# Designing a nanobody against a Pseudomonas glutathione S-transferase domain protein

A tryptophan on a β-strand marks this site on the target, glutathione S-transferase N-terminal domain-containing protein 1 from Pseudomonas. Isoleucine, threonine, histidine and glutamate side chains lie nearby. The binder is a 122-residue nanobody with three variable loops, CDR1 to CDR3, numbered sequentially along its chain. All structures, and all gains or losses in binding, come from computation rather than measurement.

Target sequence: MAHLIRISDVPRARWIALRDQLAADGWTLIRGGGLDHSWATLHRGEPVIEMQWDNWTEGEITYAQEQAGLIEAQLPEDIRALPKAP

Starting nanobody: QVQLQESGGGSVQPGGSLTLSCAASGYNVESLFTGWFRQAPGKENEGVAAIFVLRGSITYADSVKGRFTISRDNAKDTVYLRMNSLKPEDTAIYYCASLARSLDTGRVSVYWGQGTQVTVSS

The two are predicted to dock like this:
Amino acid sequence: MAHLIRISDVPRARWIALRDQLAADGWTLIRGGGLDHSWATLHRGEPVIEMQWDNWTEGEITYAQEQAGLIEAQLPEDIRALPKAP
Amino acid sequence: QVQLQESGGGSVQPGGSLTLSCAASGYNVESLFTGWFRQAPGKENEGVAAIFVLRGSITYADSVKGRFTISRDNAKDTVYLRMNSLKPEDTAIYYCASLARSLDTGRVSVYWGQGTQVTVSS
Repeated sequence: MAHLIRISDVPRARWIALRDQLAADGWTLIRGGGLDHSWATLHRGEPVIEMQWDNWTEGEITYAQEQAGLIEAQLPEDIRALPKAP
Repeated sequence: QVQLQESGGGSVQPGGSLTLSCAASGYNVESLFTGWFRQAPGKENEGVAAIFVLRGSITYADSVKGRFTISRDNAKDTVYLRMNSLKPEDTAIYYCASLARSLDTGRVSVYWGQGTQVTVSS
């Protein structure tokens, strides 16, 4: 079973900015959702990041623990500094 | 490495139902995501429903929540979109997309089906 890393409580505007920054940096983005809920997947070779936000729980970023080193090296410093949970 | 084939589209009256199928064929891959997207003339592509395998969750667009249900049959490598209470606004070409990791290389790719037409009119 894969172990997941979750970064939670990302404000909506920052969640959107991160998603768009990763896409601009060359990650392949697939997205959907609506007014109350948005989601995305991003991948670049091997690593995959899942992203979700909703009006009730704010934004979340999820990825496999085994890929954390590769992924976190590509995250902005302010995102990397946020608390991480399993 | 993966091919996707949609089926189940057609014409139906408002209030009707249809079930779309997305059959995947591929060897030595791990599915990470499968979703349904739709494209109506003059509109942007819209993500309608998705299964996120890593998180173990399902999401829907606000416009279809409560009317559409996505499900997966692992034995058949097929994902379904059951559409109830169809409206003229649901008229579109529906595409499935899958994100899959190669077990040989570890690399992830996105695959799209060819699309299936759904028309809702009186």

Each design mutates the current lead, which at first is the starting nanobody.

## CDR2 and CDR3 along the strands

What happens when Phe52 goes to Met and Leu54 to Arg in CDR2? Predicted affinity decreases sharply. Both original residues touch the target's Glu50. Met52 keeps target Trp39 and Thr41 but loses that glutamate, while Arg54 forms a salt bridge with it. The binder's Arg55 also loses its backbone hydrogen bond there. The new charge pair apparently cannot offset the losses.

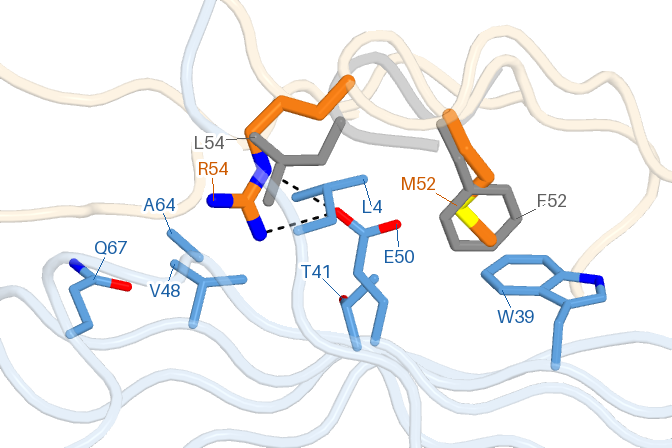
Leu54 to Arg and Phe52 to Met near Trp39, Thr41 and Glu50, with old side chains gray, new ones orange and target residues blue. The close-ups each come from a single predicted structure, whose polar contacts are dashed; the discussion ignores those that don't recur across predictions.

How do Leu99 to Ile and Val110 to Thr fare in CDR3? This design is predicted to bind more tightly and becomes the current lead. Leu99 met only the target's His43, whereas Ile99 also reaches Ile30 and Thr41. Thr110 retains valine's contact with target Ile30 and adds a hydrogen bond to His43, as does the backbone of binder Val108. Branched side chains, one bearing a hydroxyl, seem to suit this partly polar patch, though neither mutation is tested alone.

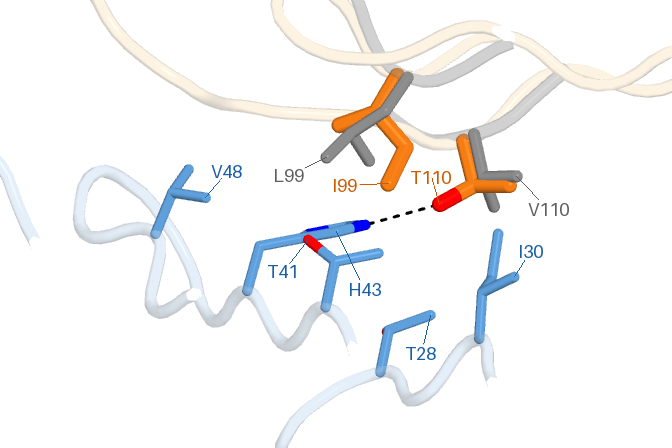
Leu99 to Ile and Val110 to Thr beside target Ile30, Thr41 and His43.

What about Gly56 to Glu in CDR2 with Ser109 to Asp in CDR3? The pair comes out ahead in the prediction, and both mutations join the current lead. Position 56 has no stable target contact before or after, and position 109 only grazes the target's His43 either way. The contacts do not explain the gain.

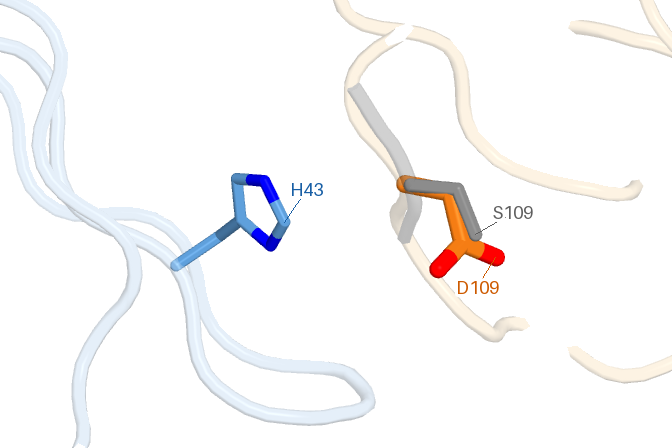
Ser109 to Asp near target His43.

## Around the target's Trp39 and His43

Where do Phe33 to Val in CDR1 and Phe52 to Trp in CDR2 leave the design? They put it far behind in the prediction. Val33 loses phenylalanine's contact with the target's Trp39. Trp52 keeps target Trp39 and Glu50 and adds Ala40 and Thr41, but binder Ile99 slips off His43. A larger ring at one position may not replace a missing ring at another.

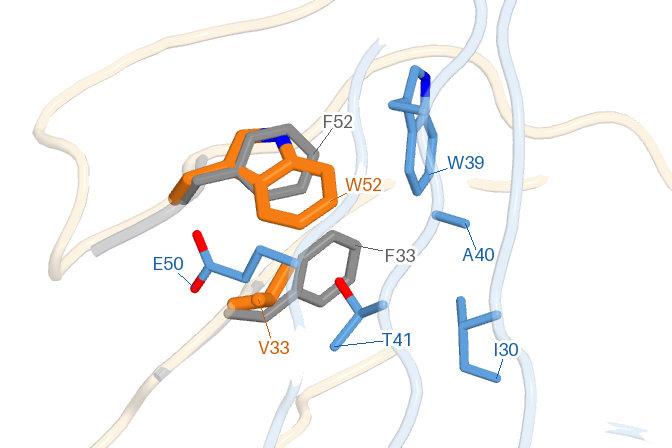
Phe52 to Trp and Phe33 to Val around target Trp39, Thr41 and Glu50.

What follows from Val108 to Thr and Thr110 to Ser in CDR3? Predicted affinity decreases. Thr108 gains a hydrogen bond to the backbone of target Glu46, but the binder's Arg101 loses its own, and the backbone bond from position 108 to target His43 disappears. Ser110 only brushes target Ile30 and His43, suggesting that threonine's methyl group helps position its hydroxyl.

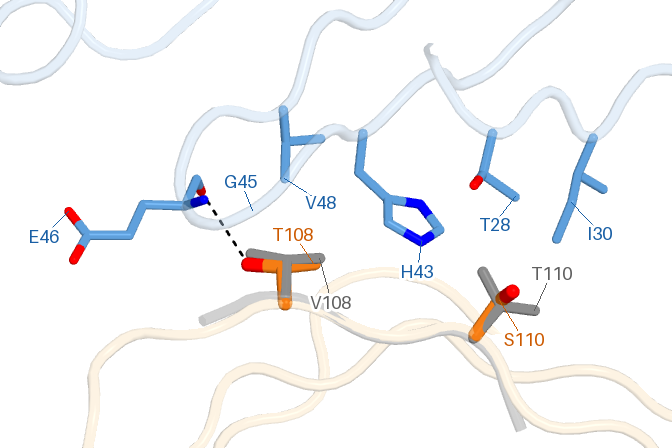
Val108 to Thr and Thr110 to Ser near target Ile30, His43 and Glu46.

## The target's Glu50 and its surroundings

What is the effect of Arg55 to Ala in CDR2 with Arg107 to Lys in CDR3? The design is predicted to bind more weakly. Arg55 makes a salt bridge with the target's Glu50 and a hydrogen bond with Gln52, while alanine offers only a backbone bond to Glu50. Lys107 settles against target Gly45, which arginine merely skimmed. The lost polar side chain is the likelier cause.

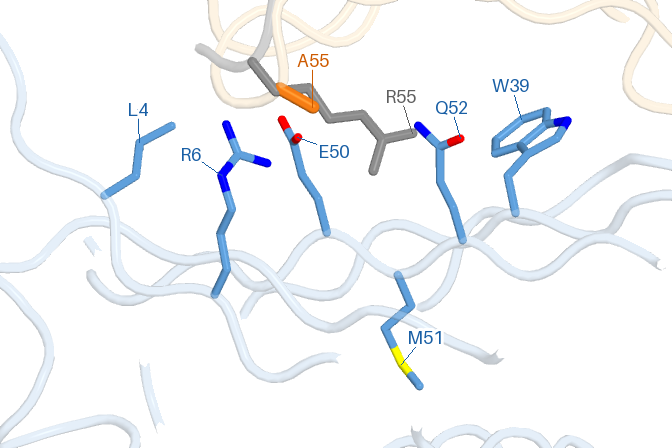
Arg55 to Ala opposite target Glu50 and Gln52.

And if Arg55 to Ala accompanies Phe52 to Met? Predicted affinity again decreases. Met52 keeps the target's Trp39 and Glu50 and reaches Gln52, but Ala55 gives up the salt bridge and side-chain hydrogen bond. Framework Tyr60 also loses its backbone bond to target His37. Methionine's extra reach does not appear to compensate.

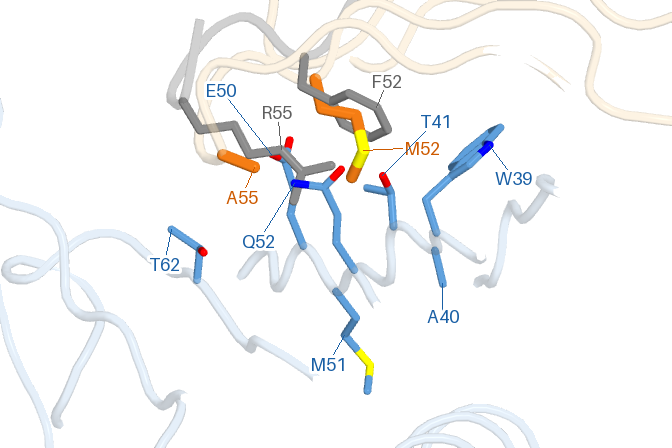
Arg55 to Ala and Phe52 to Met near target Trp39, Glu50 and Gln52.

How does Phe52 to Leu combine with Thr110 to Tyr? The nanobody is predicted to bind much more weakly. Leu52 holds the target's Trp39 but not Glu50. Tyr110 still meets target Ile30, yet the hydrogen bonds from binder positions 110 and 108 to His43 vanish. Tyrosine probably carries its hydroxyl too far out to imitate threonine.

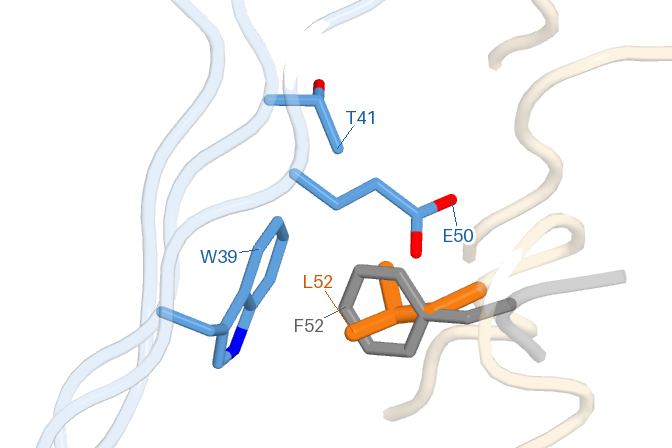
Phe52 to Leu beside target Trp39, Thr41 and Glu50.

What do Arg55 to Leu and Thr110 to Pro do? Predicted affinity decreases steeply. Leu55 lies against the target's Glu50, Gln52 and Thr62, but bonds only through its backbone. Pro110 touches target His43 without a hydrogen bond and leaves Ile30. Both swaps remove polar groups facing polar partners, a plausible reason for the drop.

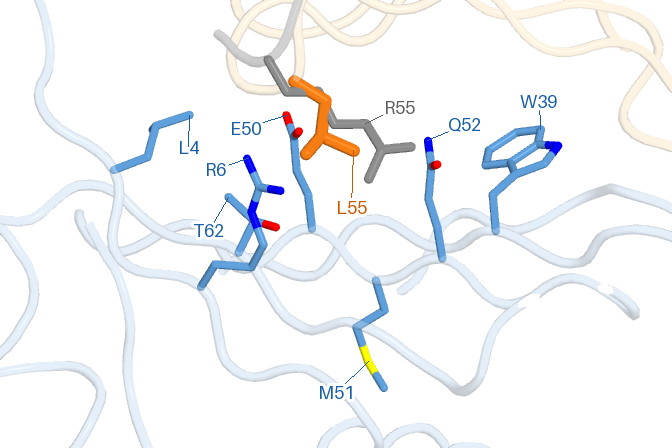
Arg55 to Leu near target Glu50, Gln52 and Thr62.

How do Phe33 to Tyr and Leu54 to Tyr compare with the current lead? They come out far behind in the prediction. Tyr33 keeps the target's Trp39 and adds Ile30. Where Leu54 made only glancing contact, Tyr54 spreads over target Leu4, Val48, Glu50 and Ala64, with a backbone bond to Glu50. These added contacts leave the loss unexplained.

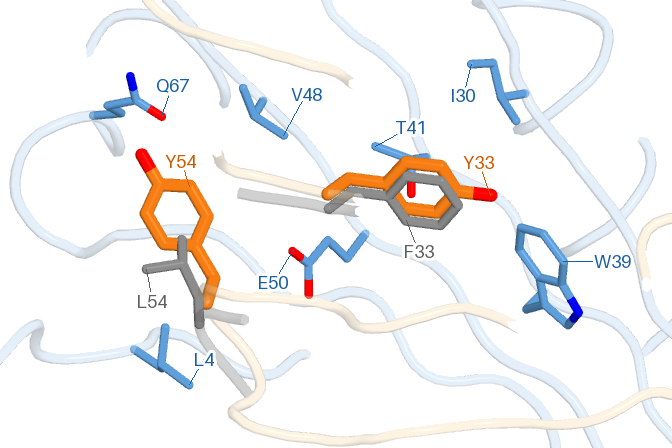
Leu54 to Tyr and Phe33 to Tyr among target Leu4, Ile30, Trp39, Val48 and Glu50.

## CDR3 and the target's His43–Val48 turn

What comes of Ile99 to Thr with Val108 to Phe? There is a large decrease in predicted affinity. Thr99 keeps the target's His43 but loses Ile30 and Thr41. Phe108 retains target Val48 and the backbone pairing with Gly45 but leaves His43, and binder Arg101 loses its bond to Glu46. One side chain may be too short and the other too bulky.

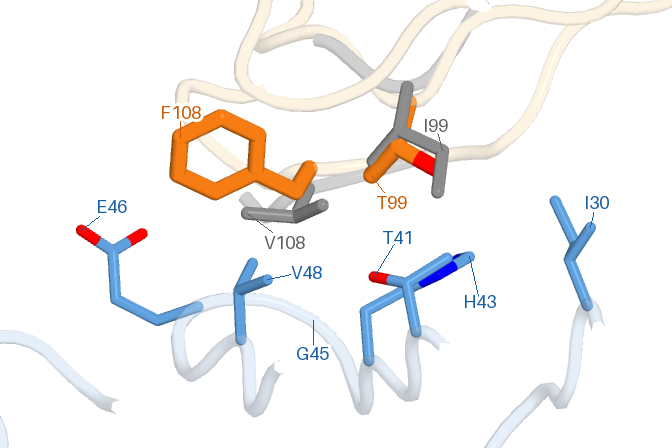
Val108 to Phe and Ile99 to Thr around target Ile30, Thr41, His43 and Val48.

How about Ile99 to Met with Gly106 to Leu, also in CDR3? This design comes out behind in the prediction. Met99 keeps all of isoleucine's partners and adds the target's Val48, while Leu106 rests on target Glu46, which glycine scarcely reached. The contacts give no explanation, though methionine is more flexible than isoleucine and losing glycine can strain a loop.

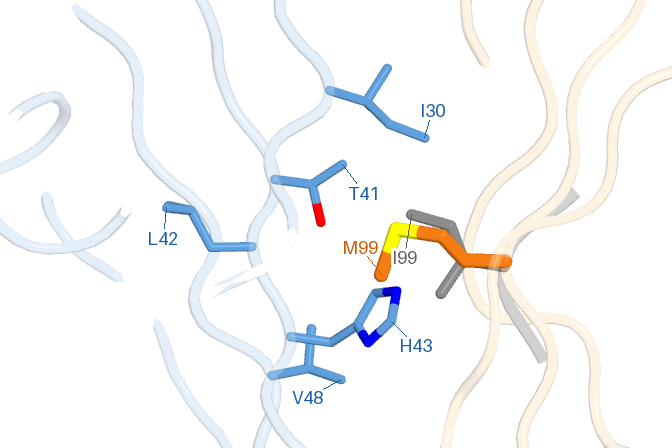
Ile99 to Met beside target Ile30, Thr41, His43 and Val48.

What results from Arg55 to Lys and Val108 to His? The pair is predicted to bind more weakly. Lys55 still hydrogen-bonds to the target's Gln52 but forms no salt bridge with Glu50, despite its charge. His108 preserves valine's contacts and adds bonds to the target backbone at Gly45 and Glu46. It may simply displace binder Arg101, whose bond to Glu46 disappears.

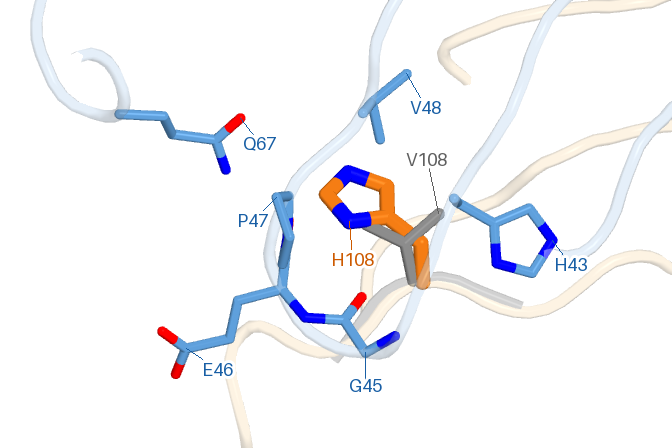
Val108 to His near target His43, Gly45, Glu46 and Val48.

## Across the sheet

Where do Ala50 to Ser and Arg55 to Gln in CDR2 land? Predicted affinity is about unchanged, and the current lead stays. Ser50 sits against the target's Trp39 as alanine did. Gln55 trades the salt bridge and the Gln52 bond for hydrogen bonds to target Arg6 and Glu50. A neutral amide, able to donate and accept, seems well matched to these opposite charges.

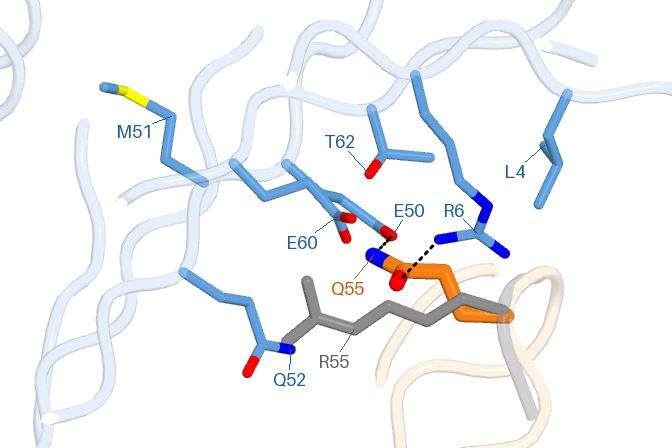
Arg55 to Gln near target Arg6, Glu50 and Gln52.

What if Ile99 to Thr is paired with Asp109 to Gly? Predicted affinity decreases greatly. Thr99 only skims the target's Ile30, Thr41 and His43, all of which isoleucine covers. Position 109 remains marginal to target His43. Both Thr99 designs suffer large predicted losses, pointing to a need for nonpolar bulk here, although glycine could also loosen the loop.

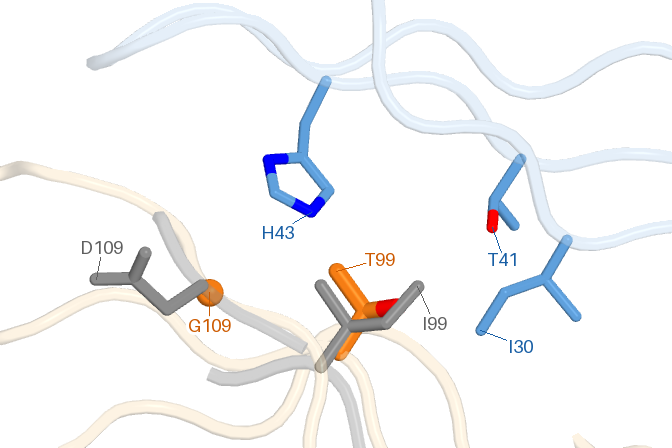
Ile99 to Thr and Asp109 to Gly near target Ile30, Thr41 and His43.

What is the effect of Phe33 to Trp with Asp109 to Thr? The design is predicted to bind more weakly. Trp33 keeps the target's Trp39 and adds Ile30, but framework Phe37 loses its contact with Trp39, perhaps crowded out by the larger ring. Thr109, like aspartate, only grazes target His43.

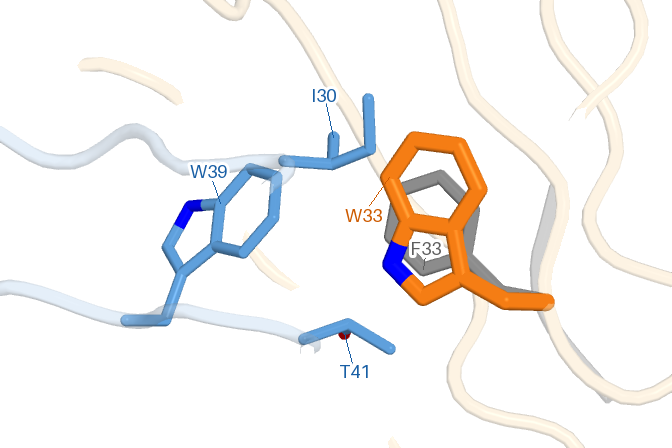
Phe33 to Trp beside target Ile30, Trp39 and Thr41.

## What the predictions favor

The best design carries Gly56 to Glu, Leu99 to Ile, Ser109 to Asp and Val110 to Thr. It is predicted to bind far more tightly than the starting nanobody, with a confidently modelled interface.

Final nanobody: QVQLQESGGGSVQPGGSLTLSCAASGYNVESLFTGWFRQAPGKENEGVAAIFVLRESITYADSVKGRFTISRDNAKDTVYLRMNSLKPEDTAIYYCASIARSLDTGRVDTYWGQGTQVTVSS

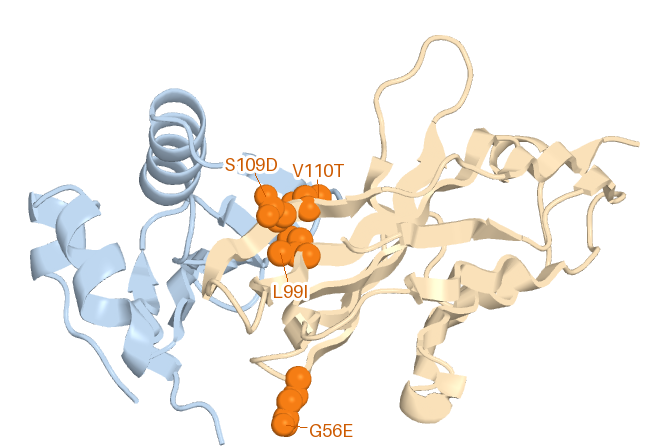
The whole final complex, target pale blue and binder pale orange, with side chains that differ from the start as orange spheres.

Because mutations came in pairs, preferences at single positions are inferences. Around the target's Trp39, the predictions favor the binder's Phe33, Phe37 and Phe52, with a small residue at 50. Opposite target Glu50, they favor arginine or glutamine at 55, whose side chains can bond to that glutamate.

Around target Ile30 and His43, they favor compact branched residues: Ile99 for nonpolar contact, Thr110 for its hydrogen bond, and Val108 for its fit and backbone bonds to His43 and Gly45. Binder Arg101 holds the backbone of target Glu46. The acidic pair at 56 and 109 is favored for reasons the contacts do not reveal.

The predictions argue against replacing the phenylalanines at 33 and 52, shortening position 99, enlarging 54 or 108, and losing the hydrogen bond from 110. Extra contacts alone are a poor guide to predicted affinity on this target.